The target is endonuclease YncB (thermonuclease family) from Hyphomicrobiales.

Target sequence: MRAVNHSFSNLTFVGTALAIITLTTPAITMPICTGGDRAARQVTCIVDGDTGWERGRKWRAKGVDTPEISHADCAAEKHAGIAARDRLRELMAGGYEIEWSGARGSFGRDLVTVRLADGRDAGQVLITQGLSQPWPNDGNPWC

Starting minibinder: QAEDDYRRMRNKFRRLVRQLEADFAASGDSGDRRRLLRAQLRDAQQEFRDAESDFLDDRRARRLAAQQ

In silico complex, binder last:
């Protein structure tokens, strides 16, 4: 009157097997930019959540305004900026292309879309995740 | 030559800020126009600070190379 013994053993065995999590190799994140002469060194690296370099060519993600790191207005903005930068680095490590719009900002940054391998716009992903905001906007929501 | 390029960029930035401030003063009560002008002013300031950081990084790199 105890048909539970085999079921209990099977559930324990199955549960133990399912608890062995498949270890995945961490994605290689994009490097953070350091040092000068970036054009001459032809670097590919990330400055912050909306600015980077692609083979020595500086770009700016259009339509978004990501929290600042170096010139943050408050500590909360700086922390959000670091989070946005690191999230962008993760997104791009999965594969991306830079879509050069042909337009430039007033001081020579190329305005681009960072197109992820799955077709998403990385800047819009950051907005959806609360790590960036649309441009134009009403100011600094992180402070 | 790099210092001259930086000076021209700084002067261009100052002119752009002055124009945006004048446009803001002239914008009346249009909330959307004022919001756009404030965003453009912040963007200009951020872009100039970013370009200035590049200039300073490049100058530092030149100074380190000269020490070797």
């Amino acid at each position: 009157m105890r048909a539970v013994n085999h079921s209990f053993s099977n559930l324990t065995f199955v549960g133990t097997a399912l608890a062995i999590i498949t270890l995945t190799t961490p994605a290689i994140t994009m490097p953070i930019c350091t040092g000068g002469d970036r054009a001459a060194r032809q670097v590919t690296c990330i400055v912050d959540g909306d600015t980077g370099w692609e083979r020595g060519r500086k770009w700016r993600a259009k339509g978004v305004d990501t929290p600042e790191i170096s010139h943050a207005d408050c500590a909360a903005e700086k922390h959000a900026g670091i989070a946005a930068r690191d999230r962008l680095r993760e997104l791009m490590a999965g594969g991306y292309e830079i879509e050069w719009s042909g337009a430039r900002g007033s001081f020579g940054r190329d305005l681009v879309t960072v197109r992820l391998a799955d077709g998403r716009d990385a800047g819009q992903v950051l907005i959806t995740q609360g790590l960036s905001q649309p441009w134009p906007n009403d100011g600094n929501p992180w402070c | 030559q790099a210092e001259d390029d930086y000076r021209r960029m700084r002067n261009k930035f100052r002119r752009l800020v002055r124009q945006l401030e004048a446009d803001f003063a002239a914008s009346g009560d249009s909330g959307d126009r004022r919001r756009l002008l404030r965003a453009q002013l912040r963007d200009a300031q951020q872009e100039f600070r970013d370009a200035e950081s590049d200039f300073l990084d490049d100058r530092r790199a030149r100074r380190l190379a000269a020490q070797q």

The structures and binding effects described here are a model's predictions, and none has been measured.

## Trial 1: Along the second helix

The binder receives Arg35→Leu/Glu47→Tyr/Ser53→Tyr. Arg35 forms a salt bridge with target Asp138, Ser53 grazes target His71, and Glu47 hydrogen-bonds to the backbone of the target's Ser106–Gly108 loop while pairing with its Arg109. The variant is predicted to bind far worse, with no reliable pose. Losing Glu47's polar network is a plausible cause, though any of the three could contribute.

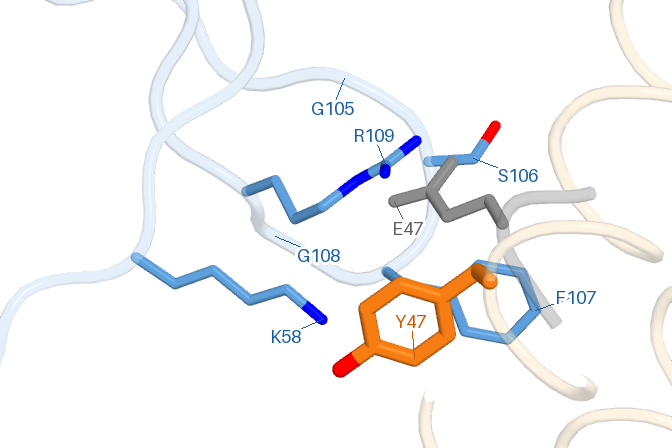
Glu47→Tyr near target Ser106, Phe107 and Arg109, with the old side chain gray, the new one orange and target residues blue. Only one of the repeated predictions is pictured each time, with dashes for its possible hydrogen bonds; only those that persist from model to model count as bonds in the text.

## Trial 2: Position 57

Asp57→Ala removes an acid that pairs with target Arg38. This is predicted to impair binding. Alanine only brushes target Gly35 and Gly36, which probably cannot make up for the salt bridge here. The starting sequence remains the working design.

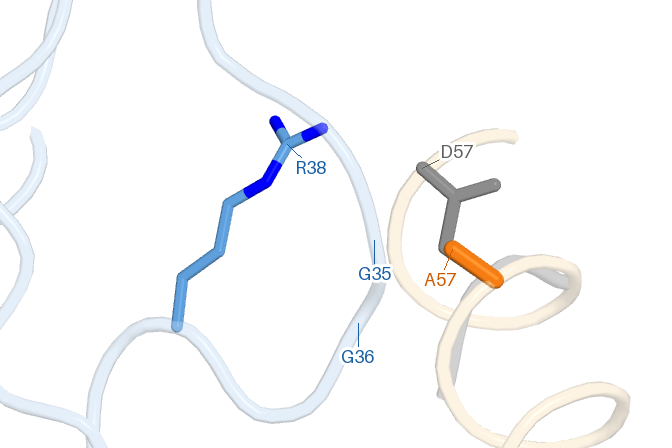
Asp57→Ala beside target Gly35, Gly36 and Arg38.

## Trial 3: Position 51

Ala51→Tyr enlarges a residue with no steady target contact. The substitution is predicted to improve binding and joins the working design. The tyrosine reaches target Phe107 and may help cover its hydrophobic ring, although so light a contact is only a partial explanation.

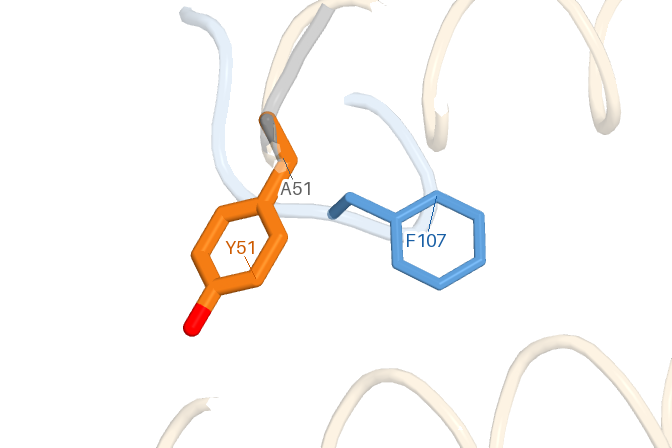
Ala51→Tyr beside target Phe107.

## Trial 4: Positions 40, 42 and 49

In Gln40→Asp/Arg42→Leu/Arg49→Trp, the outgoing side chains respectively lie against target Trp135, hydrogen-bond to target Asn137 and rest on target His71. The model expects much worse binding and finds no dependable pose. Leucine cannot supply arginine's hydrogen bonds, and aspartate may suit an aromatic neighbor poorly, but the effects cannot be separated.

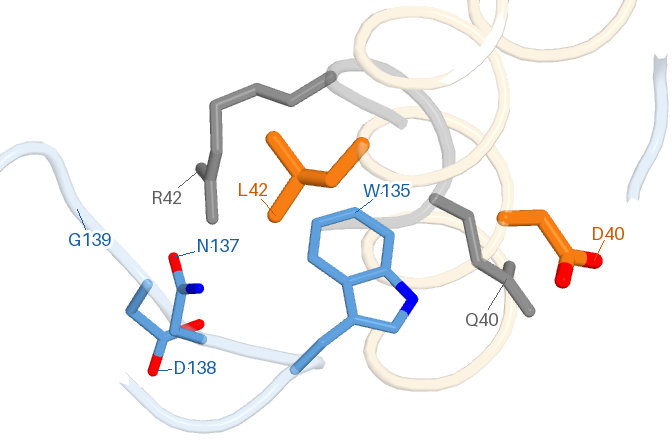
Arg42→Leu and Gln40→Asp near target Trp135 and Asn137.

## Trial 5: Both helices

Next comes Met9→Phe/Ala44→Ile/Arg49→Glu/Asp58→Leu. Met9 and Ala44 skim target Phe107, Arg49 contacts target His71, and Asp58 hydrogen-bonds to the backbone of target Asp37. Predicted binding is far worse, and the binder's placement becomes uncertain. Crowding around Phe107 and the loss of Asp58's hydrogen bond are both possible reasons.

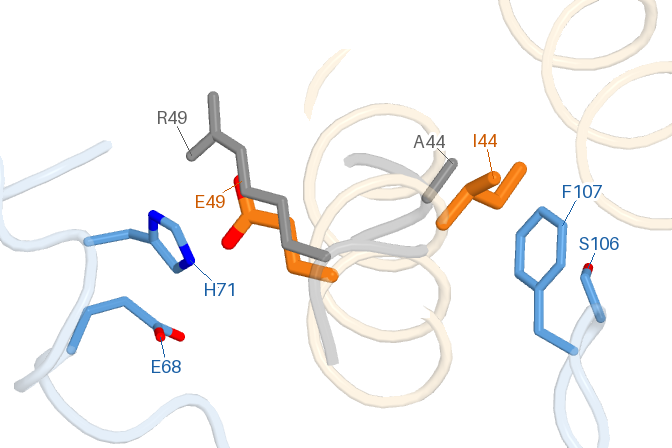
Arg49→Glu and Ala44→Ile, overlaid on the earlier pose, near target His71 and Phe107.

## Trial 6: Position 43

Asp43→Glu lengthens an acid that pairs with target Arg60 and lies against target Trp135. Binding is predicted to stay about the same, so the working design keeps aspartate. Glutamate makes both contacts too, suggesting that either length fits.

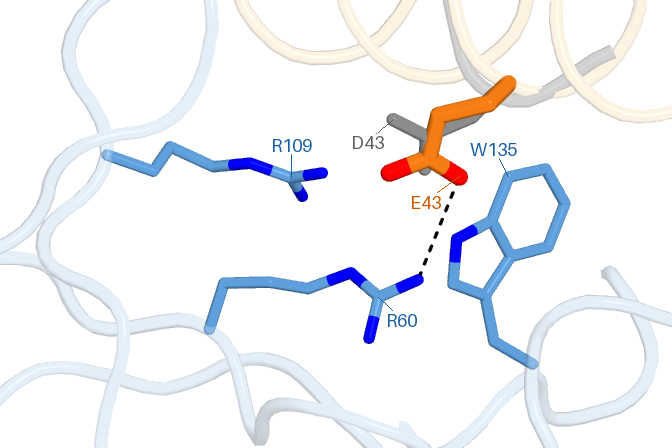
Asp43→Glu with target Arg60, Arg109 and Trp135.

## Trial 7: Four larger side chains

This trial combines Met9→Tyr/Leu16→Tyr/Ala39→Val/Gln46→Arg. Met9 and Leu16 border target Phe107, Ala39 sits on target Trp135 and Pro136, and Gln46 hydrogen-bonds to target Glu68. The set is predicted to impair binding severely.

Both tyrosines nevertheless pack against Phe107, and Arg46 pairs with target Asp50, Asp65 and Glu68, though close to the target's positive Arg60. Meanwhile, binder Lys12 and Glu47 lose their hydrogen bonds to the backbone of target Ser106, and binder Arg42 loses its bond to the backbone of target Asn137. The added bulk may displace these anchors.

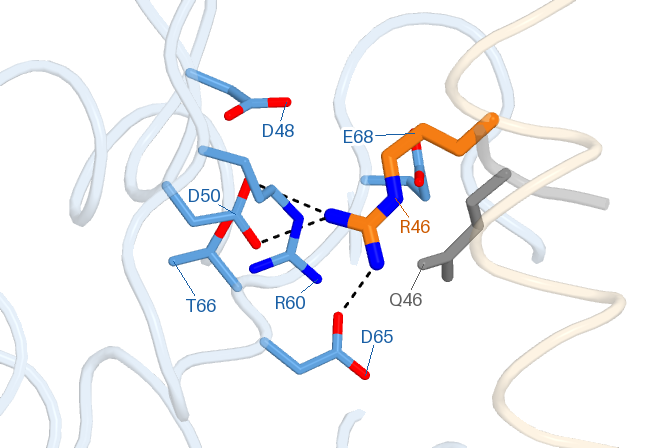
Gln46→Arg among target Asp50, Arg60, Asp65 and Glu68.

## Trial 8: Four spaced positions

Phe13→Ala/Gln40→Thr/Glu47→Met/Asp54→Ser alters residues that touch, in order, the target's Phe107, its Trp135, its Ser106 loop, and its Arg38 and Lys58. The result is predicted to bind much worse, with no trustworthy pose. Giving up aromatic packing, backbone hydrogen bonds and salt bridges together is probably too costly.

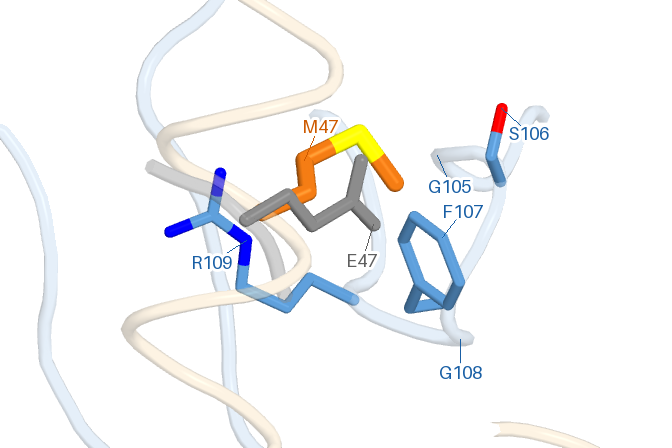
Glu47→Met, overlaid on the earlier pose, near target Ser106, Phe107 and Arg109.

## Trial 9: Position 46

Gln46→Lys puts a positive charge where glutamine hydrogen-bonds to target Glu68. Predicted binding hardly changes, and the working design stays as it is. Lysine forms salt bridges with target Asp50, Asp65 and Glu68, but repulsion from target Arg60 and the cost of shedding water may offset them.

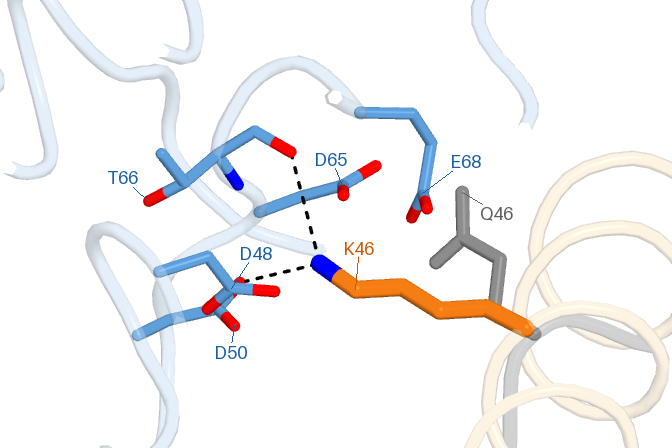
Gln46→Lys near target Asp50, Asp65 and Glu68.

## Trial 10: Position 35

Arg35→His replaces the binder's salt-bridge partner for target Asp138. The variant is predicted to bind about equally well and is not kept. Histidine hydrogen-bonds to Asp138 and leans on target Asn137, so a polar contact appears to be enough here.

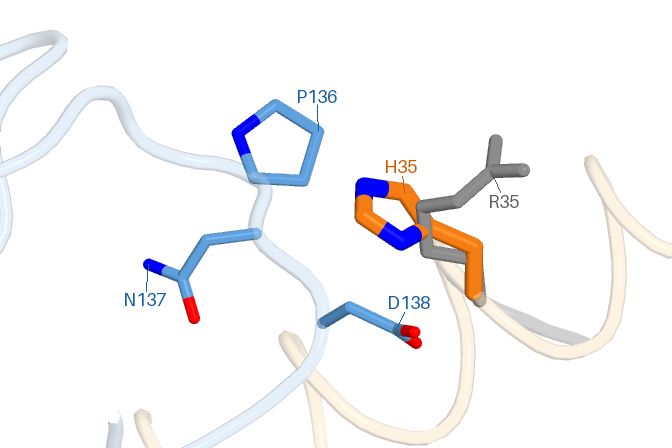
Arg35→His beside target Pro136, Asn137 and Asp138.

## Trial 11: Around the Ser106 loop

With Met9→Leu/Lys12→His/Glu47→Leu, all three changes face one target loop. Met9 grazes its Phe107, while Lys12 and Glu47 hydrogen-bond to its backbone at Ser106. These substitutions are predicted to impair binding greatly, leaving no convincing pose. Leucine's side chain cannot hydrogen-bond and histidine has less reach than lysine, so both holds on the loop may be lost.

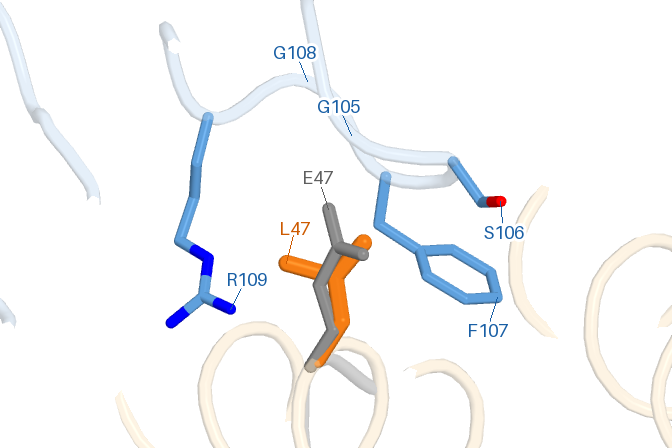
Glu47→Leu, overlaid on the earlier pose, against target Gly105 through Arg109.

## Trial 12: The middle of the second helix

Ala44→Leu/Gln46→Lys/Arg49→Asp changes a faint contact with target Phe107, a hydrogen bond to target Glu68 and packing against target His71. The combination is predicted to bind better and becomes the working design.

Leu44 now packs against Phe107, Lys46 pairs with target Asp65 and Glu68, and Asp49 retains the His71 contact. Lys46 alone made little difference, so the gain probably involves its companions. Leucine adds hydrophobic contact, and removing Arg49's positive charge may make the neighboring lysine more comfortable.

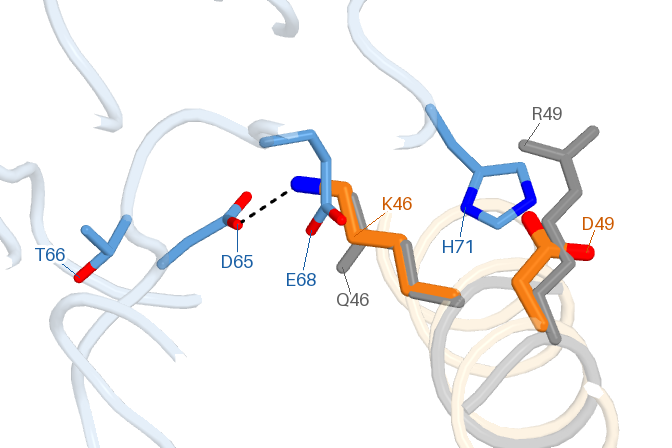
Gln46→Lys and Arg49→Asp near target Asp65, Glu68 and His71.

## Trial 13: Positions 9, 12, 43 and 57

The substitutions are Met9→Gln/Lys12→Arg/Asp43→Glu/Asp57→Ala. Beforehand, Met9 rests on target Phe107, Lys12 bonds to the backbone of target Ser106, and Asp43 and Asp57 pair with target Arg60 and Arg38, respectively. Together they are predicted to improve binding, and all four enter the working design.

Arg12 preserves the backbone bond, Gln9 and Ala57 make only light contact, and Glu43 now bridges target Arg60 and Arg109, despite lying near target Asp65. That extra bridge may help, but no single substitution can take the credit. On their own in earlier designs, Glu43 was neutral and Ala57 unfavorable, so context may matter.

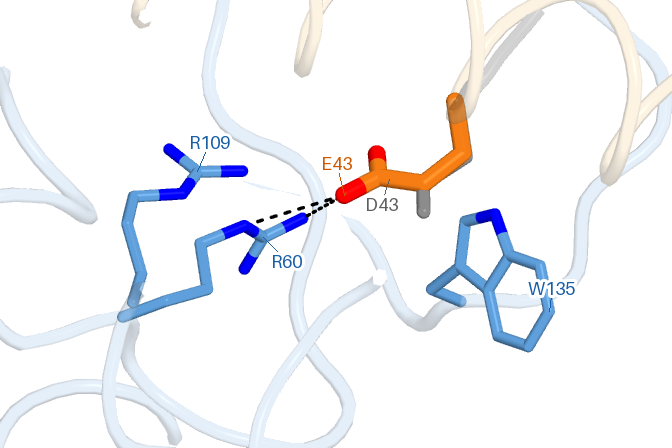
Asp43→Glu near target Arg60, Arg109 and Trp135.

## Trial 14: Position 53

Ser53→Asp alters a residue just within reach of target His71. The model predicts essentially unchanged binding, and serine stays. Aspartate gains a hydrogen bond to His71, which may be worth little more than the bonds to water it replaces.

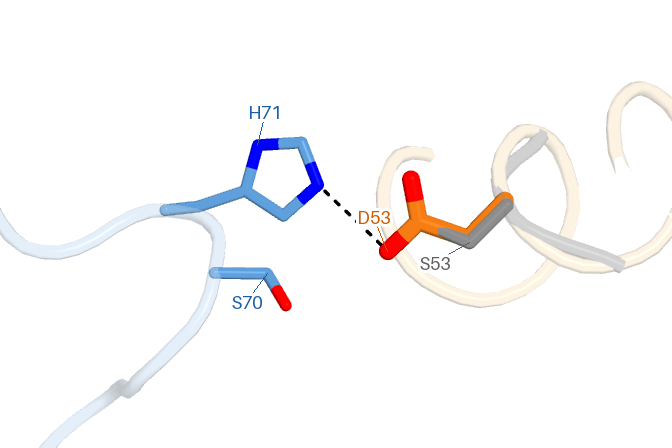
Ser53→Asp beside target Ser70 and His71.

## Trial 15: Down the second helix

Ala39→Arg/Lys46→Arg/Asp54→Gln/Asp58→Glu spans much of the interface. Ala39 sits on target Trp135 and Pro136, Lys46 pairs with target Asp65 and Glu68, Asp54 pairs with target Arg38 and Lys58, and Asp58 bonds to the backbone of target Asp37. Far worse binding is predicted, without a credible pose. Arginine may not fit alanine's small space, and neutral Gln54 cannot form salt bridges.

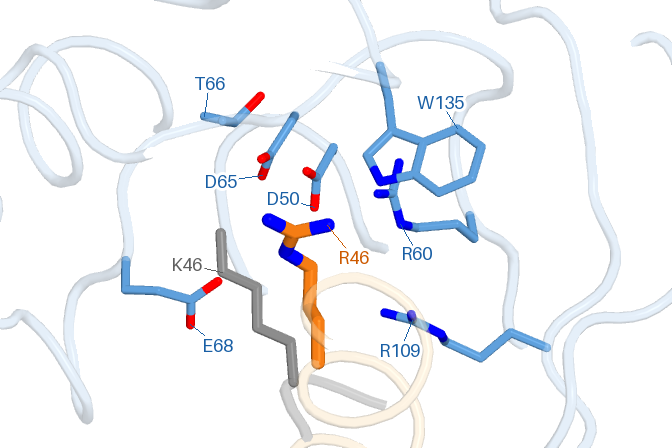
Lys46→Arg, overlaid on the earlier pose, near target Arg60, Asp65 and Glu68.

## Trial 16: Positions 47, 48 and 57

In Glu47→Gln/Phe48→Leu/Ala57→Arg, the old residues respectively bond to the backbone of target Ser106, pack against target Phe107 and brush target Gly35 and Gly36. This variant is predicted to bind far worse and cannot be placed with confidence. It gives up an acid and an aromatic ring and brings a positive charge near target Arg38, any of which could hurt.

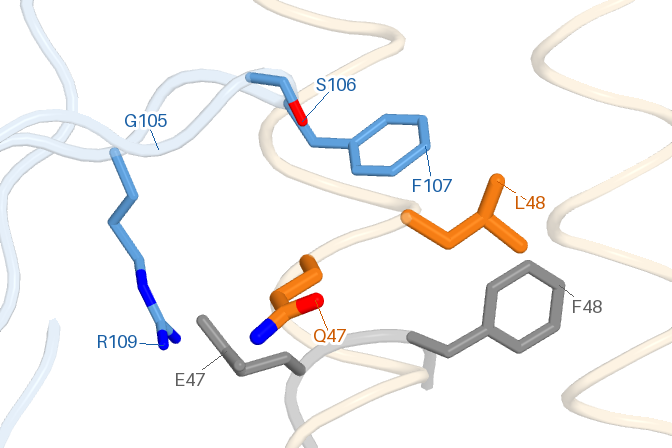
Glu47→Gln and Phe48→Leu near target Ser106, Phe107 and Arg109.

## Trial 17: Positions 9, 48 and 58

Gln9→Arg/Phe48→Asp/Asp58→Glu changes two neighbors of target Phe107, one glancing and one firmly packed, plus the acid bonded to the backbone of target Asp37. The substitutions are predicted to impair binding sharply, and no clear pose emerges. Charged groups probably make poor substitutes around that hydrophobic ring, though Glu58 may also contribute.

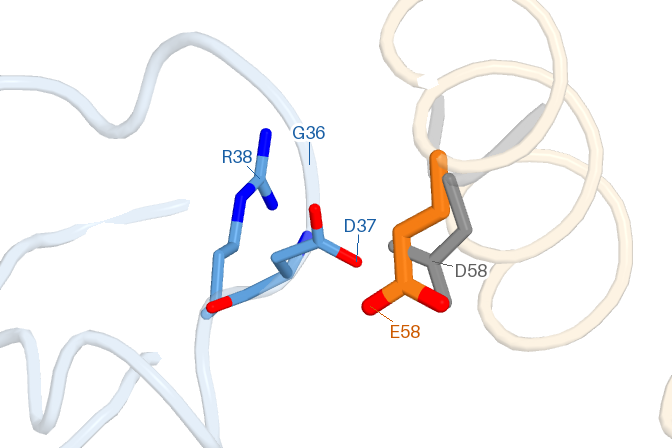
Asp58→Glu, overlaid on the earlier pose, beside target Gly36, Asp37 and Arg38.

## Trial 18: Positions 13, 42, 43 and 47

Phe13→Glu/Arg42→Lys/Glu43→Ala/Glu47→Asp replaces partners of, in order, the target's Phe107, its Asp65, its Arg60 and Arg109, and its Ser106 backbone. The variant is predicted to bind worse and is set aside.

Lys42 keeps the Asp65 bridge and adds hydrogen bonds, and Asp47 pairs with Arg109. However, Ala43 loses its salt bridges, the shorter Asp47 misses the Ser106 backbone, and Glu13 puts a charge against Phe107. These costs likely outweigh the gains.

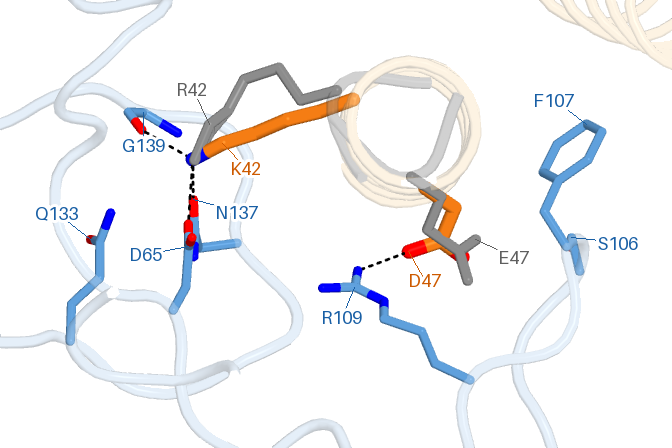
Arg42→Lys and Glu47→Asp near target Asp65, Phe107, Arg109 and Asn137.

## The final design

The best design comes from trial 13 and carries Met9→Gln/Lys12→Arg/Asp43→Glu/Ala44→Leu/Gln46→Lys/Arg49→Asp/Ala51→Tyr/Asp57→Ala. It is predicted to bind far better than the start, with a confidently modelled interface.

Final sequence: QAEDDYRRQRNRFRRLVRQLEADFAASGDSGDRRRLLRAQLRELQKEFDDYESDFLADRRARRLAAQQ

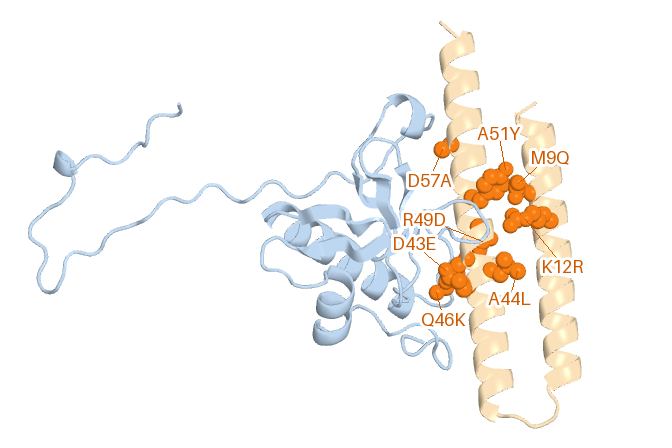
The final complex, with the target pale blue, the binder pale orange and side chains that differ from the start as orange spheres.

The predictions favor a binder that covers two aromatic residues on the target. Binder Phe13, Phe48 and Tyr51 surround Phe107, while Leu36, a small Ala39 and Gln40 lie against Trp135 and Pro136. The target's Ser106 backbone is best held by a long basic residue at binder position 12 and by glutamate at 47. Every variant replacing that glutamate fares worse, although it is never changed alone.

Elsewhere, the favored pattern is matched charge. Binder acids at 43, 50 and 54 meet target Arg60, Arg109, Lys58 and Arg38, and binder Arg42 and Lys46 meet target Asp65 and Glu68. Positions 35 and 53 tolerate the polar alternatives tried, but an added salt bridge or hydrogen bond does not guarantee a gain. Judging mostly from combined substitutions, the predictions argue against enlarging Ala39, replacing the aromatic rings around target Phe107, and stripping away the central acids or backbone hydrogen bonds.